User: The target is a HEPN domain-containing protein from Hymenobacter: MLKADHIRYWKETAESDWLAAHDLFRANRHLQCLFFAHLTIEKLSKAHWVQDNVDDHPPRTHNIIRLWTATQLVASADHENTAADLNRFQLEGRYPDYQQVVSQQATEQYTRSLLQEAESLRLWLLSKLP

The starting antibody Fv is: VH: QVQLQESGPGLVKPSETLSLTCTVSGFSIGDDYWHWVRQAPGKGLEWLGVIYAYERTKYNTPFTSRLTISVDTSKNQFSLKLSSVTAADTAVYYCARTDELGDVHWGQGTLVTVSS VL: EIVLTQSPDFQSVTPKEKVTITCRASQSVGHKLHWYQQKPDQSPKLLIKHATELESGIPSRFSGSGSGTDFTLTINSLEAEDAATYYCQQGLYVNITFGQGTKLEIK

Predicted complex (target, then binder):
């Protein structure tokens, strides 16, 4: 598999997750919406990792900021804070009490705001990929 | 339980370098955000900067030429150096941590006086 | 540079009354607005993050509201222990700024 195929894989699966996030928002499933918004940015960040490194297999981390440390990305403060906020919605492996806390915060108003910020970050990440 | 404790000289002469260390216990320095914040007597809070992802730094604009924040993972410490100090740099200096959940933990603060 | 302007700078209040403190950002910060309480000779204490999320261990009389540029901290029934200076903060991770503070005193 060529490096370009790996980058395309991450971009395509991120697009699928982004569409899922919007479907979930329309269905009023705000916690799950933000989970998929996080996955979208994580996968685009993995595409950047593959682009900027010799290896084609990015780290298994779910932390967007950690992925960026080994890339050429220079994010704005707004994008850094958005990425850090999205990391809060990485739900895989988290206990139910953690999910309850973040679920209570994920109101329609909060989710709409963070989703708009994630869109700005998503477009920026896409603009620097082939 | 995470605890942060500032240490360093309480008195620094003008034009010299203010140097502080924050010692972290109960948690290893890692992917979190490690801040320095100060408060001049009778004034509000002023964010100085942050070190995160072991080596990335961001500094508040007025301090970019004078401020260095660094981490020593073997000692579980992060440090502040502020060069060319004046009386205006007299303040209580706090270290703080923001974790991945968005929770914030503050040190107790240490007063640094810049005086001849 | 984002500037946060709090109102009022100072307020003398009677116990059990409702207190409202406002914070206006010079540009939209979405929900990235946080509130701190600071008592004399103490470190700041986080009350509310992301405009509305009450921190664990903070009494339910505290609440936050707003988004974009206009934010409010409310204390629904003031207690004597709430005498402190309150700060809003934008950002939580990088490029943080604070409001100038609002001092509450008990009559």

Reply: All structures and effects described here are computed predictions, not measurements, and real binding may differ.

User: Numbering each chain sequentially, what does serine in place of VL Lys32 do?

Reply: The lysine rests against target Asn81, hydrogen-bonds to Thr82 and forms a salt bridge with Glu117. This candidate is predicted to bind far worse. No reliable pose emerges, but serine is probably too short to reach those partners, and it lacks the charge.

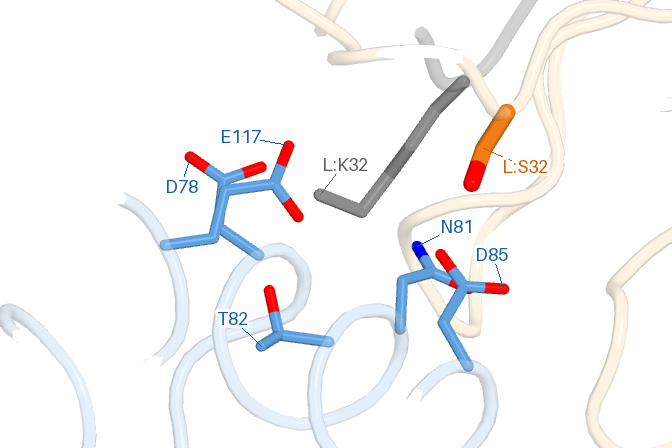
Serine (orange) replaces VL Lys32 (gray), overlaid on the reference pose near target Asn81, Thr82 and Glu117 (blue). Only one of the repeated predictions is pictured each time, with dashes for its possible hydrogen bonds; the text counts only contacts that most of the models share.

User: And asparagine in place of VL Val94?

Reply: Valine lies against target Ala77, and its backbone hydrogen-bonds to Asn81. The replacement is expected to reduce affinity sharply. Asparagine only grazes Ala77, Glu80 and Asn81, and the backbone bond disappears. A polar amide seems a poor match for alanine's methyl group, despite new polar contacts elsewhere.

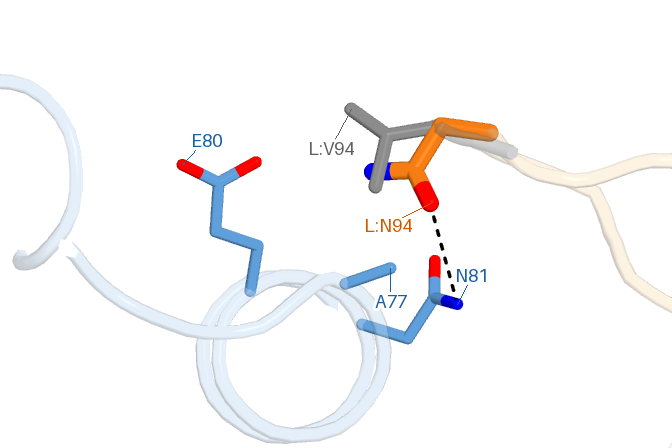
Asparagine replaces VL Val94 beside target Ala77, Glu80 and Asn81.

User: What about valine in place of VH Lys58?

Reply: This lysine hydrogen-bonds to the backbone of target Ala75, in a loop. Valine is predicted to destabilize the complex greatly. The binder cannot be placed with confidence, perhaps because a short hydrocarbon side chain cannot supply that bond.

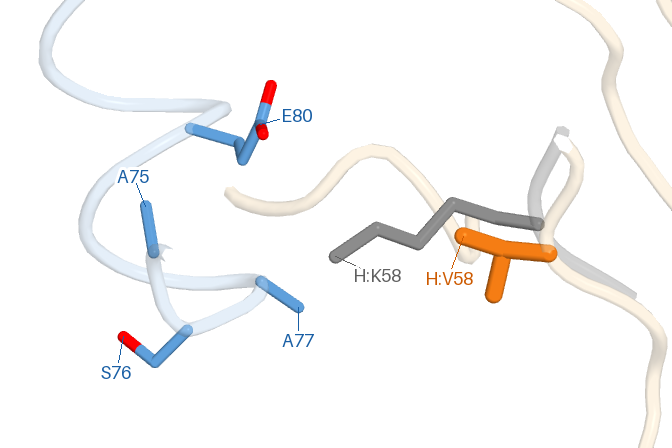
Valine replaces VH Lys58, overlaid on the reference pose near target Ala75 and Glu80.

User: How does methionine in place of VL His31 fare?

Reply: Histidine sits against target Gln109 and Tyr110 and hydrogen-bonds to Ser113. The candidate is predicted to bind better and becomes the reference. Methionine fits against the same residues, suggesting that a flexible, nonpolar side chain suits this helical patch, even though VL His50 and Thr52 lose their hydrogen bonds to target Gln105.

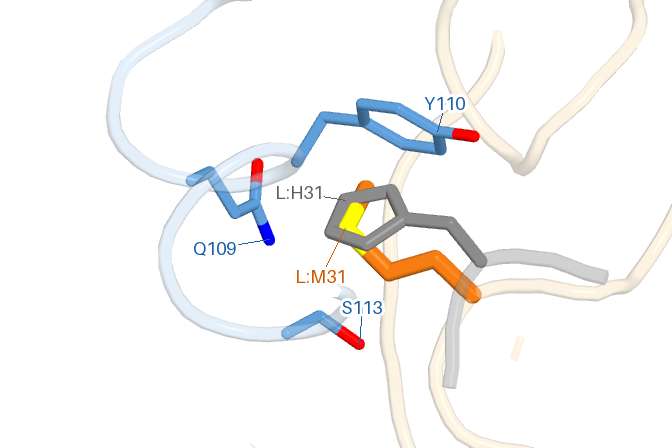
Methionine replaces VL His31 beside target Gln109, Tyr110 and Ser113.

User: What about aspartate in place of VH Tyr54?

Reply: Tyrosine only brushes target Arg66. Aspartate is computed to be highly unfavorable, leaving the pose uncertain. So faint an original contact does not explain the loss.

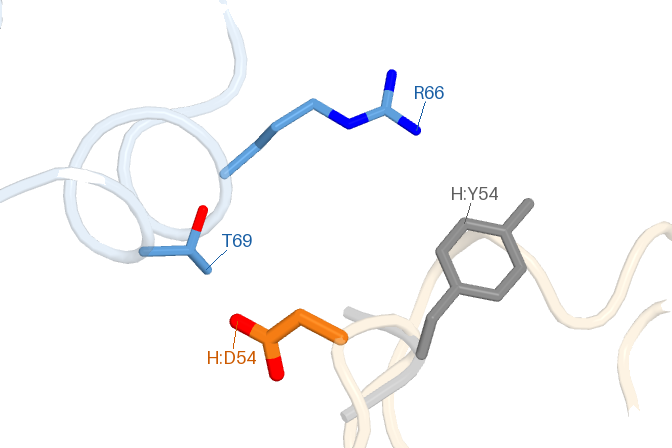
Aspartate replaces VH Tyr54, overlaid on the reference pose near target Arg66 and Thr69.

User: And isoleucine in place of VL His50?

Reply: Histidine hydrogen-bonds to target Asp85 and Arg88 and leans on Tyr110. Isoleucine is predicted to weaken binding severely. There is no dependable pose to inspect, but those charged residues probably need a polar partner.

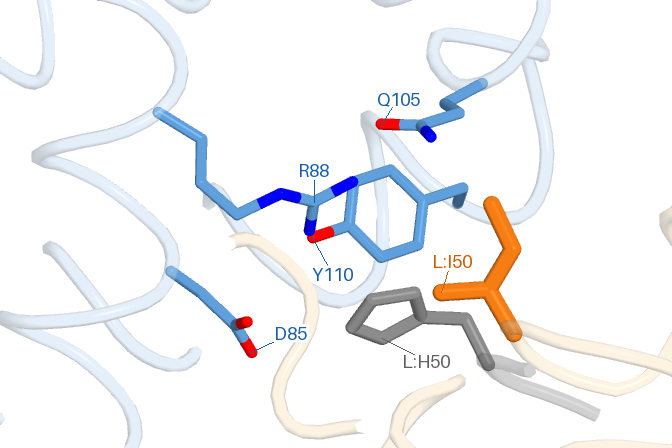
Isoleucine replaces VL His50, overlaid on the reference pose near target Asp85, Arg88 and Tyr110.

User: What does histidine in place of VL Thr52 do?

Reply: In the reference, threonine just reaches target Gln109. This candidate is predicted to bind much worse. Histidine touches Gln109 just as lightly, while VL His50 loses its hydrogen bond to target Asp85, so the larger ring may disturb its neighbor.

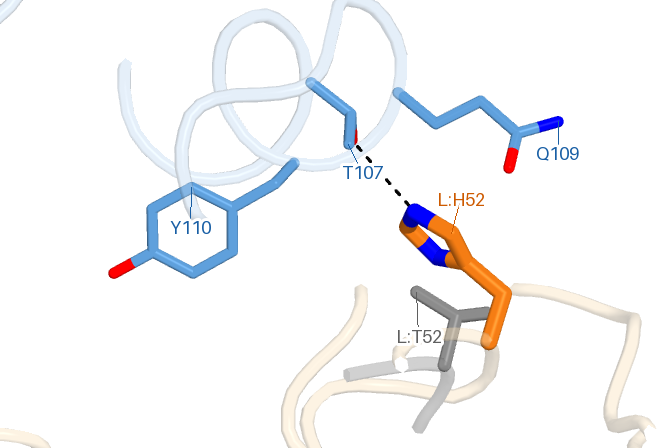
Histidine replaces VL Thr52 near target Thr107, Gln109 and Tyr110.

User: How about glycine in place of VH Arg56?

Reply: Arginine lies along target Thr69 and forms a salt bridge with Glu80. Glycine is expected to reduce affinity greatly. The pose is unresolved, plausibly because removing the side chain sacrifices both packing and charge pairing.

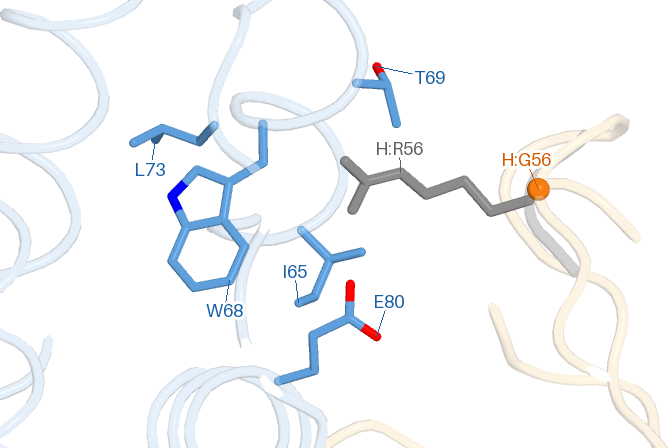
Glycine replaces VH Arg56, overlaid on the reference pose near target Thr69 and Glu80.

User: And arginine in place of VL Lys32?

Reply: The lysine now forms salt bridges with target Asp78 and Glu117 and contacts Asn81. Arginine is predicted to leave binding about the same, so the reference keeps lysine. It retains the Asn81 contact and the Glu117 bridge, though not the one to Asp78. Taken with serine, this suggests that length and positive charge are what matter.

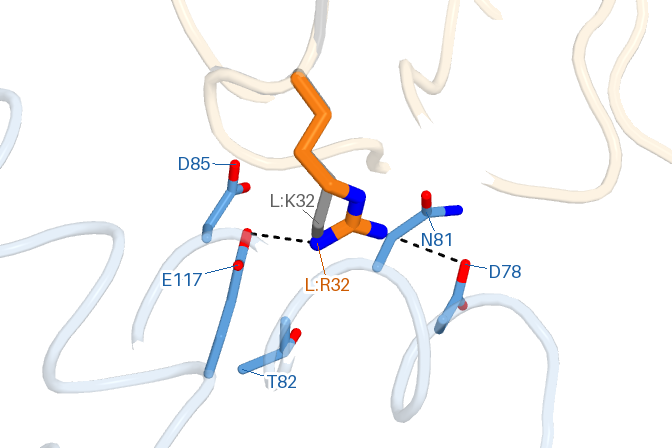
Arginine replaces VL Lys32 near target Asp78, Asn81 and Glu117.

User: What about phenylalanine in place of VL His50?

Reply: Histidine still bonds to target Asp85 and Arg88 and touches Tyr110. Phenylalanine is computed to be strongly unfavorable. It presses against the same residues without hydrogen bonding, and VL Tyr93 also loses a bond to target Asp85. As with isoleucine, missing polarity is the likely cause; a ring alone seems insufficient.

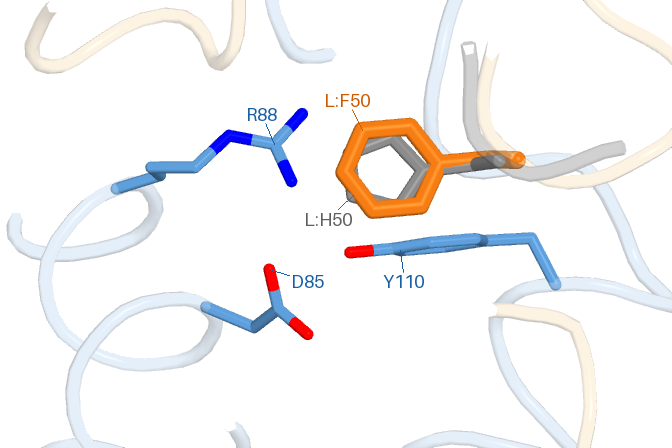
Phenylalanine replaces VL His50 beside target Asp85, Arg88 and Tyr110.

User: How does valine in place of VH Tyr33 fare?

Reply: Tyrosine rests on target Ala84. The replacement is predicted to weaken binding. Valine makes no lasting contact with the target, probably because it is too short to span the gap.

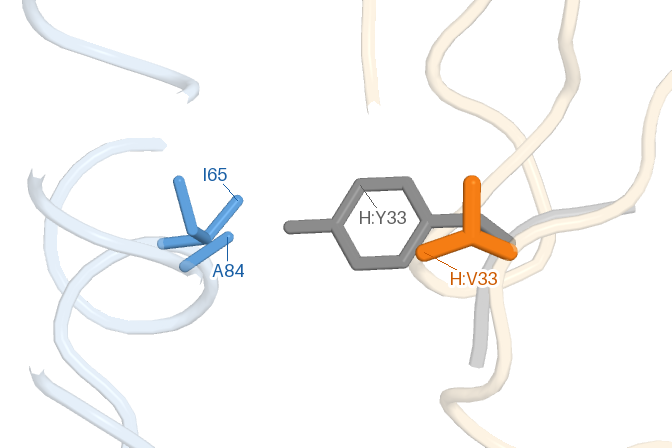
Valine replaces VH Tyr33 near target Ile65 and Ala84.

User: And threonine in place of VL Glu53?

Reply: In the reference, glutamate lies against target Gln105. Threonine is expected to enhance affinity and is carried forward. It only skims Gln105, while VL Tyr93 gains packing against target Asp85. Shedding a charge that no longer forms a salt bridge with the target may help, though the contacts leave the cause unclear.

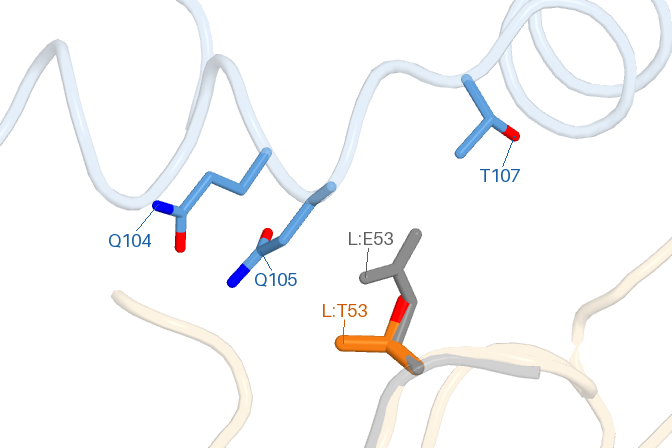
Threonine replaces VL Glu53 near target Gln104, Gln105 and Thr107.

User: What does glycine in place of VL Asn95 do?

Reply: Asparagine sits against target Ala77. Glycine is predicted to stabilize the complex, making this candidate the reference. It hardly meets Ala77, and VL Tyr93 loses its hold on target Asp85, but VL Lys32 gains a hydrogen bond to the target's Asp78 backbone and packing against Thr82. A more flexible CDR-L3 may let the neighboring loop settle closer.

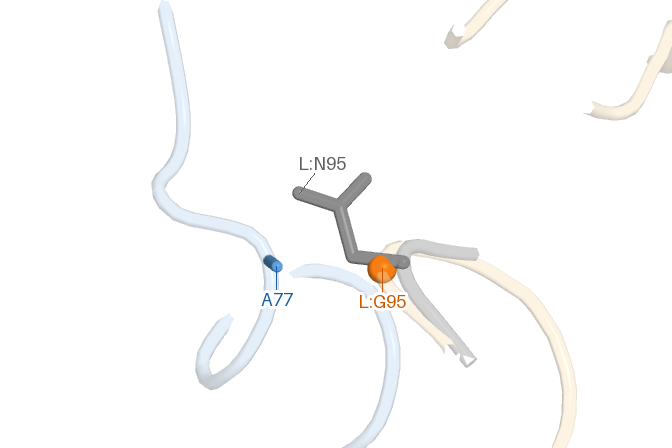
Glycine replaces VL Asn95 beside target Ala77.

User: How about isoleucine in place of VL Leu92?

Reply: Leucine makes only glancing contact with target Asn81. The candidate is predicted to bind worse, so leucine stays. Isoleucine's contact is equally faint, and VL Tyr93 regains packing against target Asp85, but VL Lys32 loses its bond to the target's Asp78 backbone. Branching nearer the main chain may shift the loop.

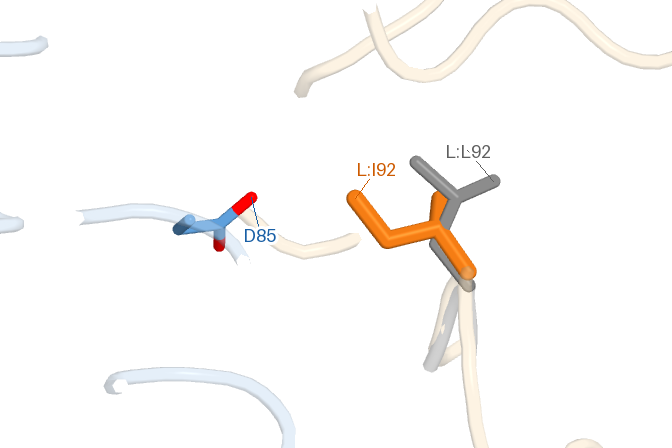
Isoleucine replaces VL Leu92 near target Asp85.

User: Which design comes out best overall?

Reply: The one combining VL Met31, Thr53 and Gly95 with an unchanged VH. It is predicted to bind far better than the start, with a confidently modelled interface.

Its sequence is: VH: QVQLQESGPGLVKPSETLSLTCTVSGFSIGDDYWHWVRQAPGKGLEWLGVIYAYERTKYNTPFTSRLTISVDTSKNQFSLKLSSVTAADTAVYYCARTDELGDVHWGQGTLVTVSS VL: EIVLTQSPDFQSVTPKEKVTITCRASQSVGMKLHWYQQKPDQSPKLLIKHATTLESGIPSRFSGSGSGTDFTLTINSLEAEDAATYYCQQGLYVGITFGQGTKLEIK

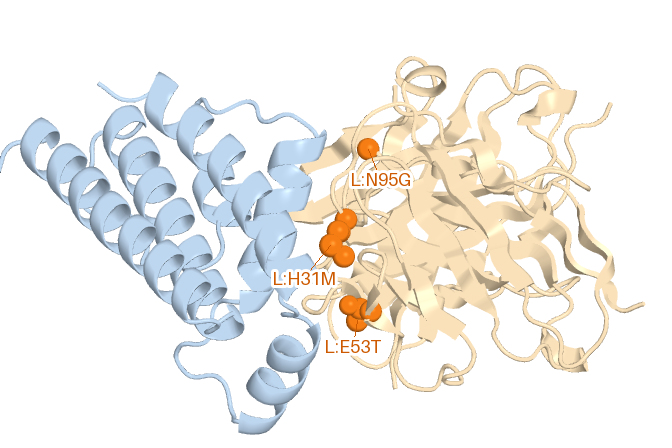
The whole final complex shows the target in pale blue, the binder in pale orange and the side chains that differ from the start as orange spheres.

User: What does this target want from a binder?

Reply: In VL, the predictions favor a long, positive side chain at 32 facing target Glu117, a hydrogen-bonding histidine at 50 facing Asp85, and methionine at 31 against Gln109, Tyr110 and Ser113. VL Tyr93 and Val94 supply backbone bonds to target Asn81 and cover Ala84 and Ala77. Smaller residues are preferred at VL 53 and 95, namely threonine and glycine.

In VH, they favor Arg56 paired with target Glu80, Tyr33 for its reach, and keeping Tyr54 and Lys58, although these two are not among the main final contacts. The modelled interface also joins VH Asp31 to target Arg66, VH Tyr52 to target Ile65 and Glu80, VH Glu100 to target Arg94, and VH Leu101 to target Tyr98, though no candidate tests those positions.

The predictions argue against stripping charge or hydrogen bonding from VL 32, VL 50, VH 56 or VH 58, and against a polar amide at VL 94. They also disfavor treating light contact as freedom to change, as shown by a bulky ring at VL 52, altered branching at VL 92 and an acid at VH 54.